Fitting a minibinder to a TPM domain-containing protein

The site considered here, on a TPM domain-containing protein from Pseudomonadota, poses a problem of mixed chemistry. Leucines, prolines and a tryptophan lie among arginines, histidines and glutamates, so a binder must cover nonpolar surface while offering partners to the polar groups it shields from water.

Target sequence: MAMQQSLSRTLRSLTSAPWQHRWLNDKAMHKLESVLAEAERGHSGEIRLLIERHLPLSVAWHQDVRTRAEDCFAHLRVWDTAARSGVLVYVNLAQRRLEIVADRGISAVVTQARWQALCDAALDVMRSGQYVRALSQLLENIGAEMRTHYGMPDDPHGNELPNRIETR

Starting binder sequence: MKKIIIILIRILIYILYQRYLDYLEYKKRNPGGHKKYDLDYFKDDFKFLKKLIKKLIKILKKQ

The two are predicted to dock like this:
């Protein structure tokens, strides 16, 4: 069972196809940037989006997607917020996986089961090929969760994290 | 068999070419600068594929 999962992850990473990320063009990026900016309104939290085409081949055999998302959370310094309120939305296109990694402040008030439900709903939309719509809905729903727990008037200082959307 | 090894090498070279195209696309999206972590992401795949190709060529030469 573990060997089958490692083989599957490696093969998906190795055979990552250009059409899996063709949708990720300038129009898609502008739409996602707009949705993310709106999702960050009305609360003190920070949302980052990382889209990876595949797992690095050097780690695909040994590292599951959740662990990859957690490593990326650290590398992007999503934890570097005053209220420990950073959230990383991690997308791996070849693995067809969505992971939400939340800092301690948010994890205390939003369950992993709730995050998983949001990810599952977005994955259903992705199955129909509607990647921008799926990620937009996910970001909107994450923003709504954060307003419930970290609600506040808009802050002129804005978010605390640079480079809100990363792709590779 | 010698033929199977040659086919695998061709497939890996094709994959390496696709990763190079992905890297070029990344550079076009980030003309002002490149993050070390992003460059390491691409470099790791290049190193992995090149190493695997070299191993298969070595096996082919032993035959």
């Amino acid at each position: 069972m573990a060997m089958q999962q490692s083989l599957s992850r490696t093969l998906r990473s190795l055979t990552s196809a250009p059409w899996q990320h063709r949708w990720l063009n300038d129009k898609a990026m502008h739409k996602l940037e707009s949705v993310l900016a709106e999702a960050e309104r009305g609360h003190s939290g920070e949302i980052r989006l990382l889209i990876e085409r595949h797992l690095p081949l050097s780690v695909a055999w040994h590292q599951d997607v959740r662990t990859r998302a957690e490593d990326c959370f650290a590398h992007l310094r999503v934890w570097d917020t005053a209220a420990r309120s950073g959230v990383l939305v991690y997308v791996n296109l070849a693995q067809r996986r969505l992971e939400i990694v939340a800092d301690r402040g948010i994890s205390a008030v939003v369950t992993q089961a709730r995050w998983q439900a949001l990810c599952d709903a977005a994955l259903d939309v992705m199955r129909s090929g509607q990647y921008v719509r799926a990620l937009s809905q996910l970001l909107e729903n994450i923003g709504a969760e954060m307003r419930t727990h970290y609600g506040m008037p808009d802050d002129p200082h804005g978010n605390e994290l640079p480079n809100r959307i990363e792709t590779r | 068999m010698k033929k199977i090894i040659i086919i695998l090498i061709r497939i890996l070279i094709y994959i390496l070419y696709q990763r190079y195209l992905d890297y070029l696309e990344y550079k076009k999206r980030n003309p002002g600068g490149h993050k070390k972590y992003d460059l390491d992401y691409f470099k790791d795949d290049f190193k992995f594929l090149k190493k695997l190709i070299k191993k298969l060529i070595k096996i082919l030469k032993k035959q």

All structures and binding effects described here are predicted by computation, and none is measured at the bench.

The 63-residue binder meets the site with two helices and the loop between them. Helix 1 lies by target L14, P18 and R53, and helix 2 by target H54, L57 and R168. Each variant is made from, and compared with, the best design so far, called the baseline.

Q: What happens with Y41F, which removes a hydroxyl from helix 2?

A: Predicted affinity falls sharply. Binder Y41 rests against target E52, H54, P56 and R168 and hydrogen-bonds to the H54 backbone. Phenylalanine keeps most of that packing but loses the hydrogen bond and the E52 contact, which suggests that the hydroxyl is an important anchor. The tyrosine stays.

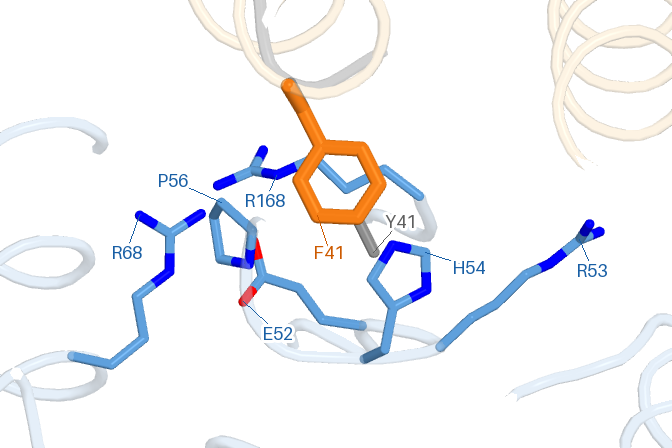
Y41F is shown with the old side chain in gray, the new one in orange, and target residues including E52, H54, P56 and R168 in blue. These views use one predicted model apiece and draw its polar contacts as dashes; the text follows the consensus of the predictions, so the two can differ.

Q: How does D22E, a longer acid in helix 1, fare?

A: It ranks about level with the baseline and is not kept. Glutamate exchanges the aspartate's salt bridge with target R53 for a hydrogen bond to target H54. Binder E25 also loses its bridge to R53, and binder R19 loses hydrogen bonds to target L14 and H54. This polar network seems able to rearrange at little cost.

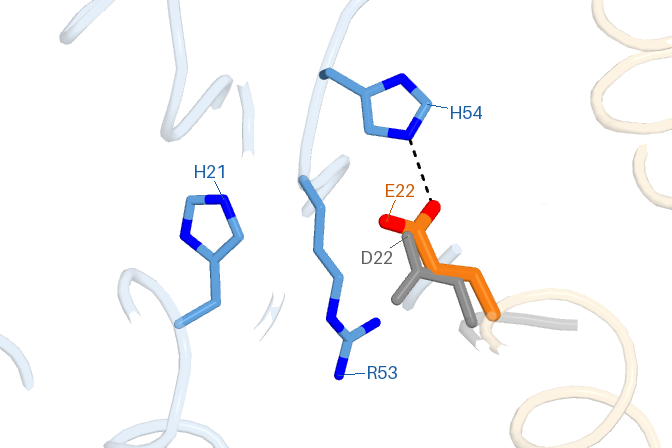
D22E appears beside target H21, R53 and H54.

Q: What does Q18L, a nonpolar replacement for an amide in helix 1, do?

A: It outperforms the baseline in silico. Glutamine contacts only target P18, whereas leucine also reaches target A17 and W19, and binder L21 now meets P18 too. Covering this hydrophobic patch probably outweighs the loss of binder R19's hydrogen bond to the target L14 backbone. Q18L becomes the baseline.

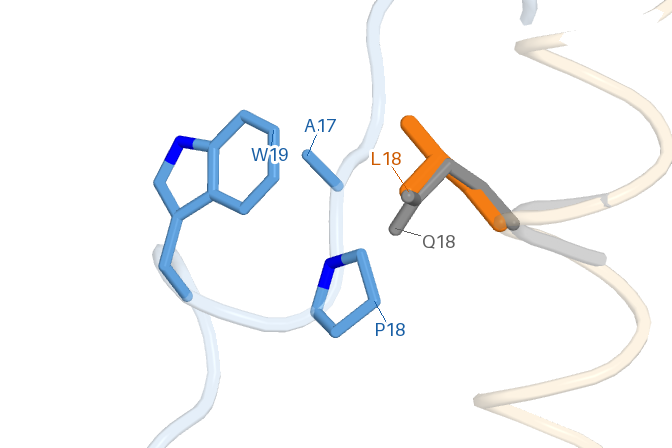
Q18L is drawn with target A17, P18 and W19.

Q: How does D22E fare with L18 in place?

A: Computed binding is again essentially unchanged. Glutamate makes the same trade of target R53 for target H54, while binder R19 and D45 lose their hydrogen bonds to H54 and binder L21 leaves target P18. The histidine appears to swap partners without net benefit, and the baseline keeps D22.

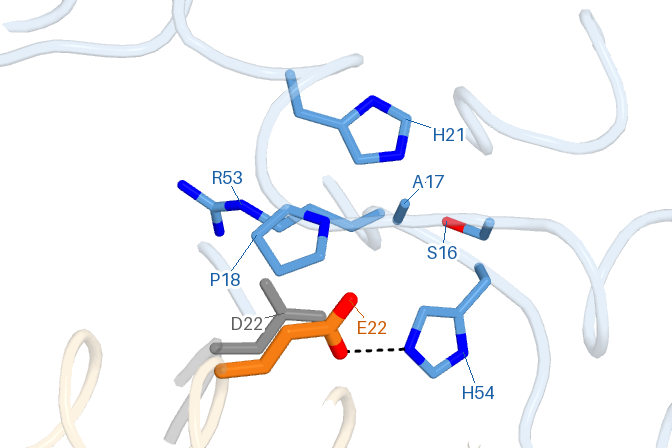
D22E is shown among target S16, A17, P18, R53 and H54.

Q: What follows from Y26I, which replaces a ring in helix 1 with a branched chain?

A: The variant ranks far worse and is dropped. The tyrosine only grazes target T167, while isoleucine lies against target R53 and R168. However, binder K35 loses its salt bridge with target E166, and binder Y41 loses touch with target E52. The cost may come from disturbing these neighbors.

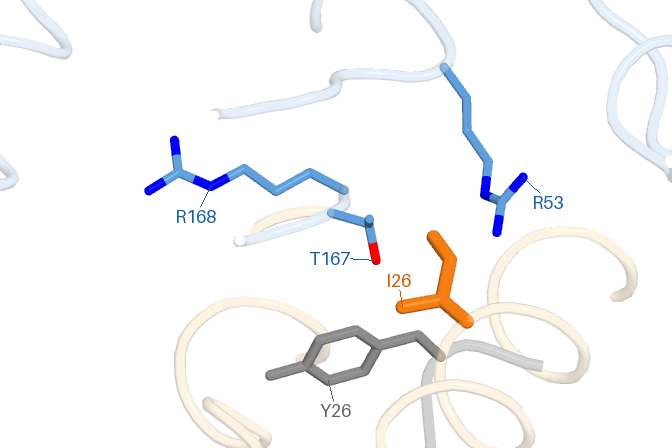
Y26I appears with target R53, T167 and R168.

Q: How does an aromatic ring compare with leucine in L18F?

A: The two rank about the same. Phenylalanine covers target A17, P18 and W19 just as leucine does. The patch seems to accept either hydrophobic side chain, with no reward for extra size, so L18 remains.

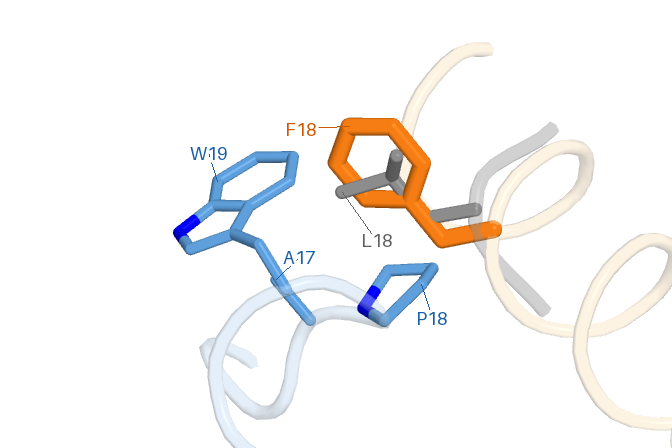
L18F is seen against target A17, P18 and W19.

Q: What comes of reversing a charge in helix 1 with D22K?

A: Predicted affinity rises. Lysine gives up the salt bridge with target R53, but lies along target S16, A17, P18 and H54 and hydrogen-bonds to S16 and H54. Binder R19 gains a hydrogen bond to target S13, and binder Y41 another to H54, although binder D44 loses its bond to the target S58 backbone. Glutamate also reaches H54 without benefit, so lysine's broader fit is the likelier explanation. The baseline is now Q18L/D22K.

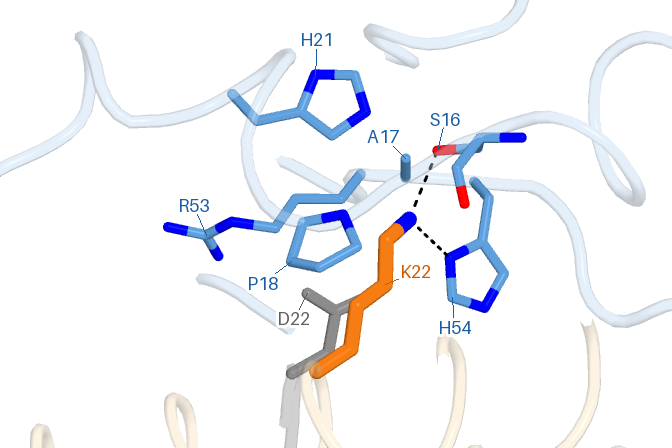
D22K is drawn with target S16, A17, P18, R53 and H54.

Q: What is the effect of I11F, a larger hydrophobic residue earlier in helix 1?

A: The calculation shows no clear preference. Isoleucine has no consistent partner on the target, and phenylalanine reaches target L14. Binder I15 already meets that leucine, so further coverage may add little. The mutation is not carried forward.

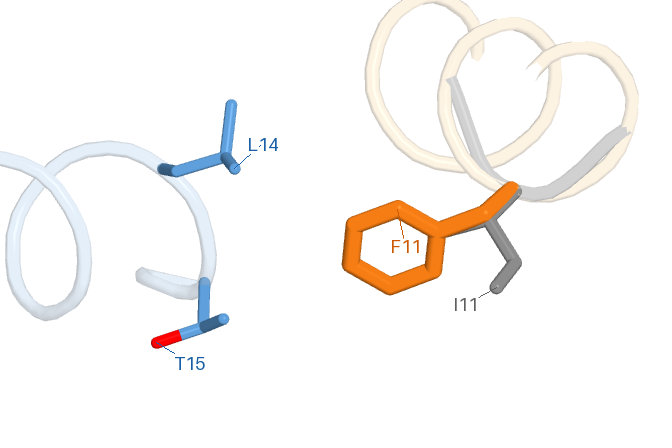
I11F appears near target L14 and T15.

Q: How does the charge reversal R29E, late in helix 1, turn out?

A: It is strongly disfavored by the calculation. Binder R29 sits near the similarly charged target R53, so an acid might look attractive, yet glutamate finds no lasting contact. Binder R19 and K22 lose hydrogen bonds to target S13 and S16, respectively, and binder L21 leaves target P18. Helix 1 may sit less well overall, and R29 stays.

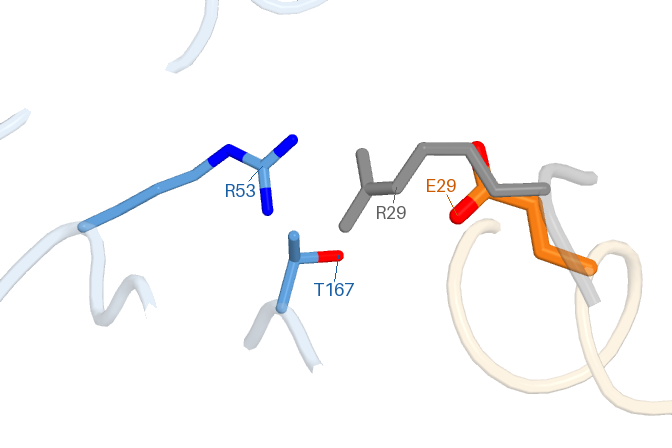
R29E is shown with target R53 and T167.

Q: What does adding a hydroxyl to helix 2 through F42Y do?

A: Computed binding goes down, so F42 is retained. Either ring merely brushes target R168, which leaves the result unexplained locally. Farther away, binder R19 trades a hydrogen bond to target S13 for one to the target L14 backbone, binder L21 leaves target P18, and binder K22 loses its bond to target S16 and approaches the positive target R53.

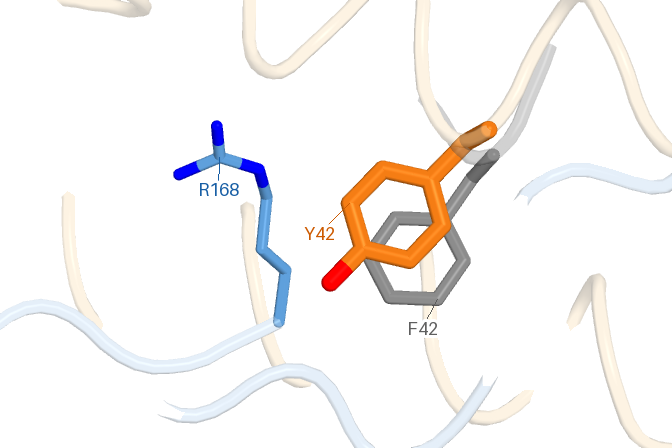
F42Y is drawn beside target R168.

Q: And the same substitution farther along helix 2, F48Y?

A: Predicted affinity holds roughly steady. Both rings rest on target L57 and S58, and the hydroxyl gains no partner. Binder K22 shifts from target S16 toward target R53, and binder E25 forms a salt bridge with R53, with no evident net advantage. The baseline keeps F48.

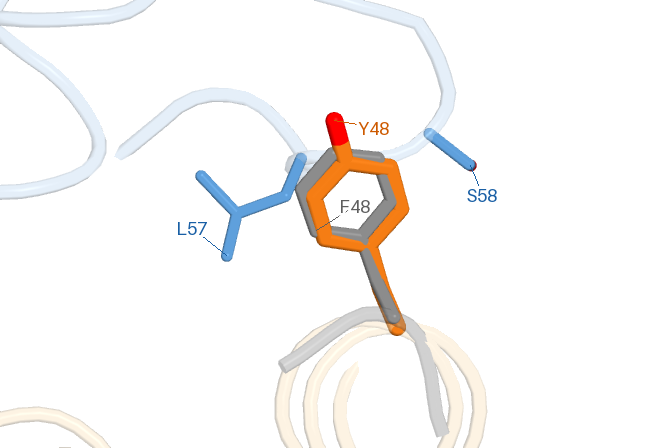
F48Y appears with target L57 and S58.

Q: How does Y26I behave on the Q18L/D22K baseline?

A: It underperforms by a wide margin in silico. The tyrosine still only skims target T167, but with isoleucine the binder cannot be placed reliably, so there are no new contacts to interpret. Large losses on two baselines suggest that Y26 may support the binder's own shape, and it stays.

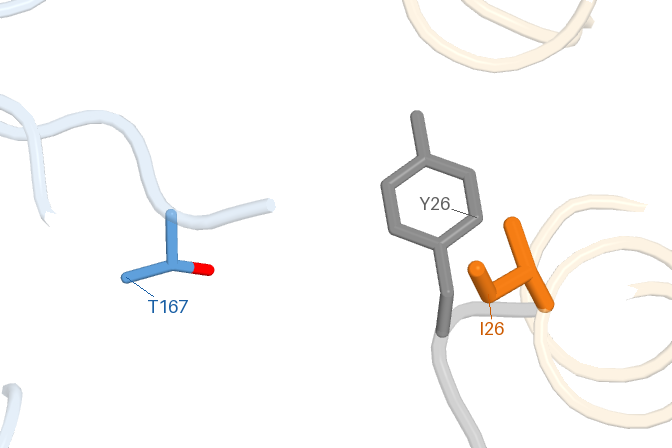
Y26I is shown near target T167.

Q: What happens when D38T puts a neutral polar residue in helix 2?

A: Computed binding drops steeply. Aspartate forms a salt bridge with target R168 while lying near the negative target E166. Threonine hydrogen-bonds to both but has no charge for the bridge, and helix 1 loses contacts with target S13, S16 and P18. The ion pair seems worth more than these new hydrogen bonds, so D38 is kept.

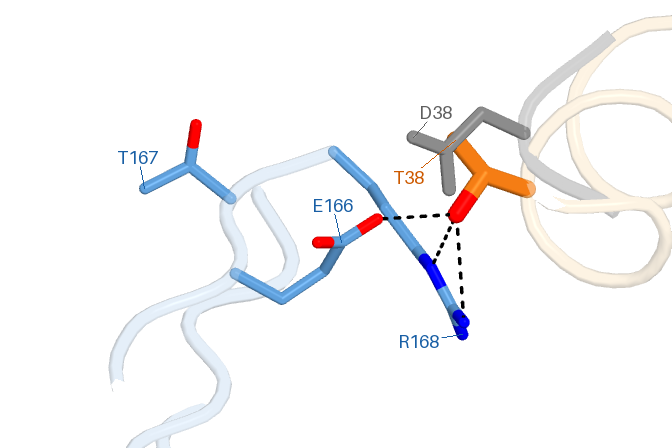
D38T is drawn with target E166, T167 and R168.

Q: How does a small nonpolar residue fare in R29V?

A: The variant ranks far below the baseline and is discarded. Valine removes the positive charge near target R53, but no trustworthy model of the complex results, so contacts cannot explain the loss. Valine's low tendency to form helices could contribute, although that would not account for the glutamate result.

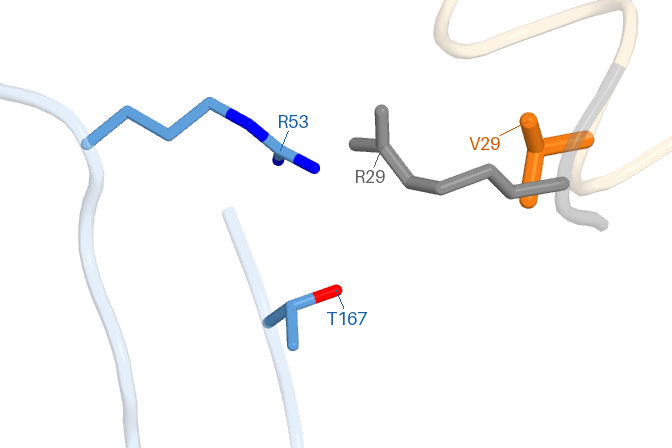
R29V appears beside target R53 and T167.

Q: What about a large aromatic residue there, R29W?

A: Predicted affinity falls a long way. Tryptophan settles against target R22, away from the arginine's place near target R53, and the binder shifts. Binder E25 and Y26 now meet target P18, while binder L18 loses target P18 and W19 and binder I15 loses target L14. Arginine is retained. It may help hold the binder in position, though its contacts do not show how.

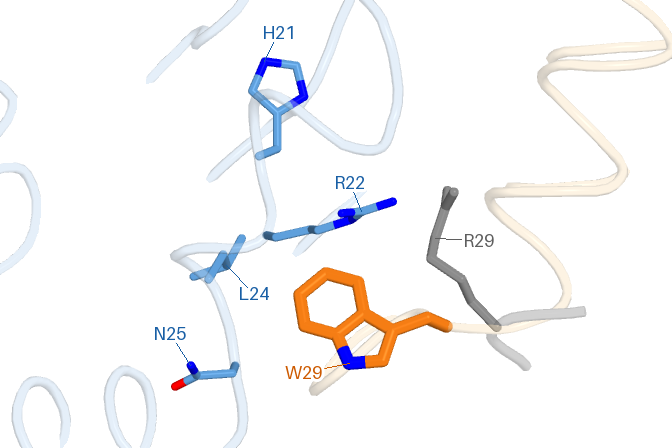
R29W is shown with target H21, R22, L24 and N25, with the old binder overlaid on the new pose.

Q: What does K35N, in the loop between the helices, do?

A: The ranking hardly moves. Lysine forms a salt bridge with target E166, whereas asparagine makes only glancing contact with it. A bridge from a loop may be worth little if it is mobile and competes with water. With nothing gained, K35 remains.

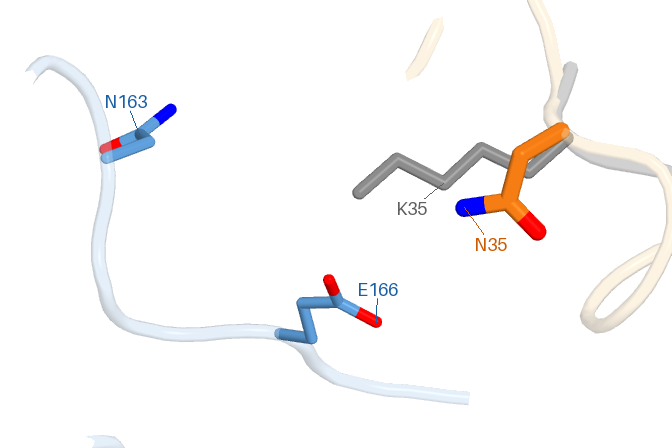
K35N is drawn near target N163 and E166.

Q: How does Y41Q, which exchanges the ring for an amide, compare?

A: The calculation heavily disfavors it. Of the tyrosine's contacts with target E52, H54, P56 and R168, glutamine keeps only P56, and the hydrogen bonds to H54 disappear. Helix 1 also loses contacts, though binder Y37 gains a hydrogen bond to target R68. Together with Y41F, this suggests that both ring and hydroxyl matter. Y41 stays.

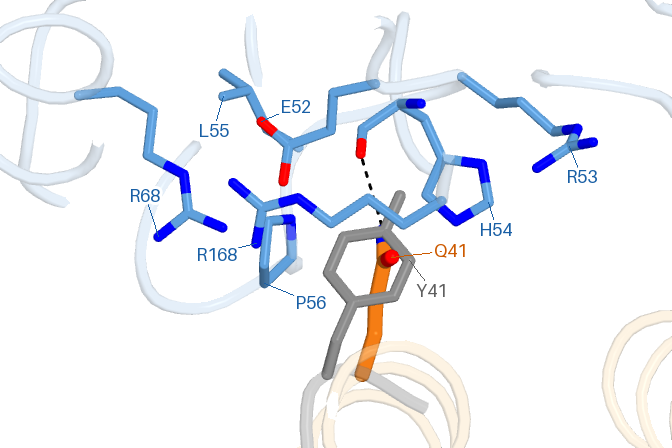
Y41Q appears among target E52, H54, P56, R68 and R168.

Q: What results from D38E, which lengthens an acid in helix 2?

A: It ranks much worse and is not adopted. Glutamate remains near the negative target E166 but loses both the packing and the salt bridge with target R168. Helix 1 contacts with target S13, S16 and P18 are lost as well. Read alongside D38T, this implies that the position needs a negative charge at aspartate's shorter reach.

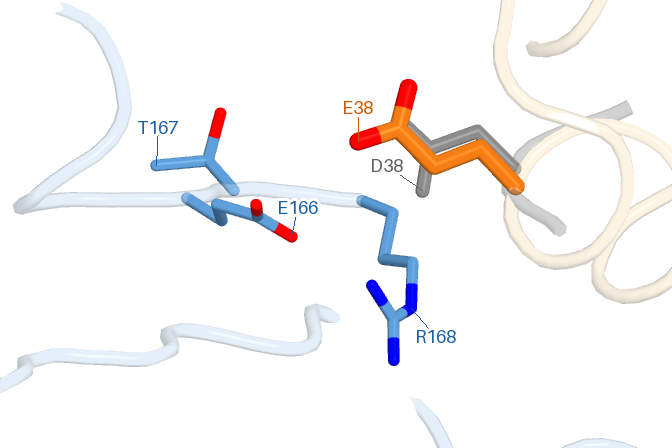
D38E is shown with target E166, T167 and R168.

The best design overall is Q18L/D22K. It ranks far better than the starting binder, and its interface is modelled with confidence.

Final binder sequence: MKKIIIILIRILIYILYLRYLKYLEYKKRNPGGHKKYDLDYFKDDFKFLKKLIKKLIKILKKQ

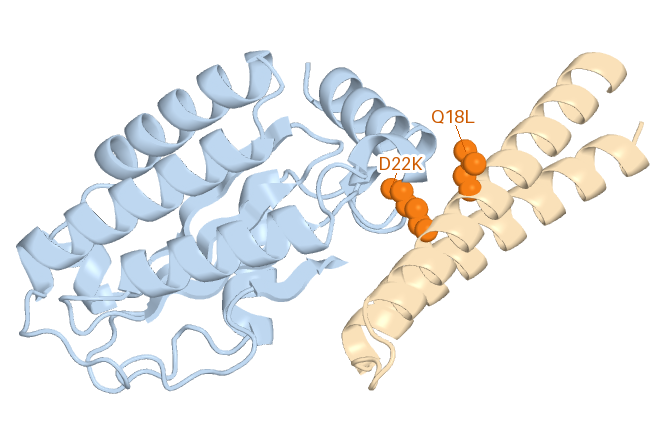
The whole final complex is shown with the target in pale blue, the binder in pale orange, and the changed side chains, L18 and K22, as orange spheres.

On binder helix 1, the predictions favor a hydrophobic residue at position 18, either leucine or phenylalanine, over target P18 and W19. At position 22 they favor lysine, which can lie along the surface and hydrogen-bond to target S16 and H54. On helix 2 they favor tyrosine at 41, with its ring and hydroxyl beside target H54, and aspartate at 38, paired with target R168. Binder I15, R19, Y37, D45 and L49 also form part of the modelled interface, but no variant tests them.

The calculation is indifferent to the mutations tried at binder positions 11, 35 and 48. It argues against removing the ring or hydroxyl at 41, changing the charge or length at 38, and adding a hydroxyl at 42. It also favors keeping binder Y26 and R29, since every replacement tried brings a large predicted loss, however dispensable their direct contacts make them look.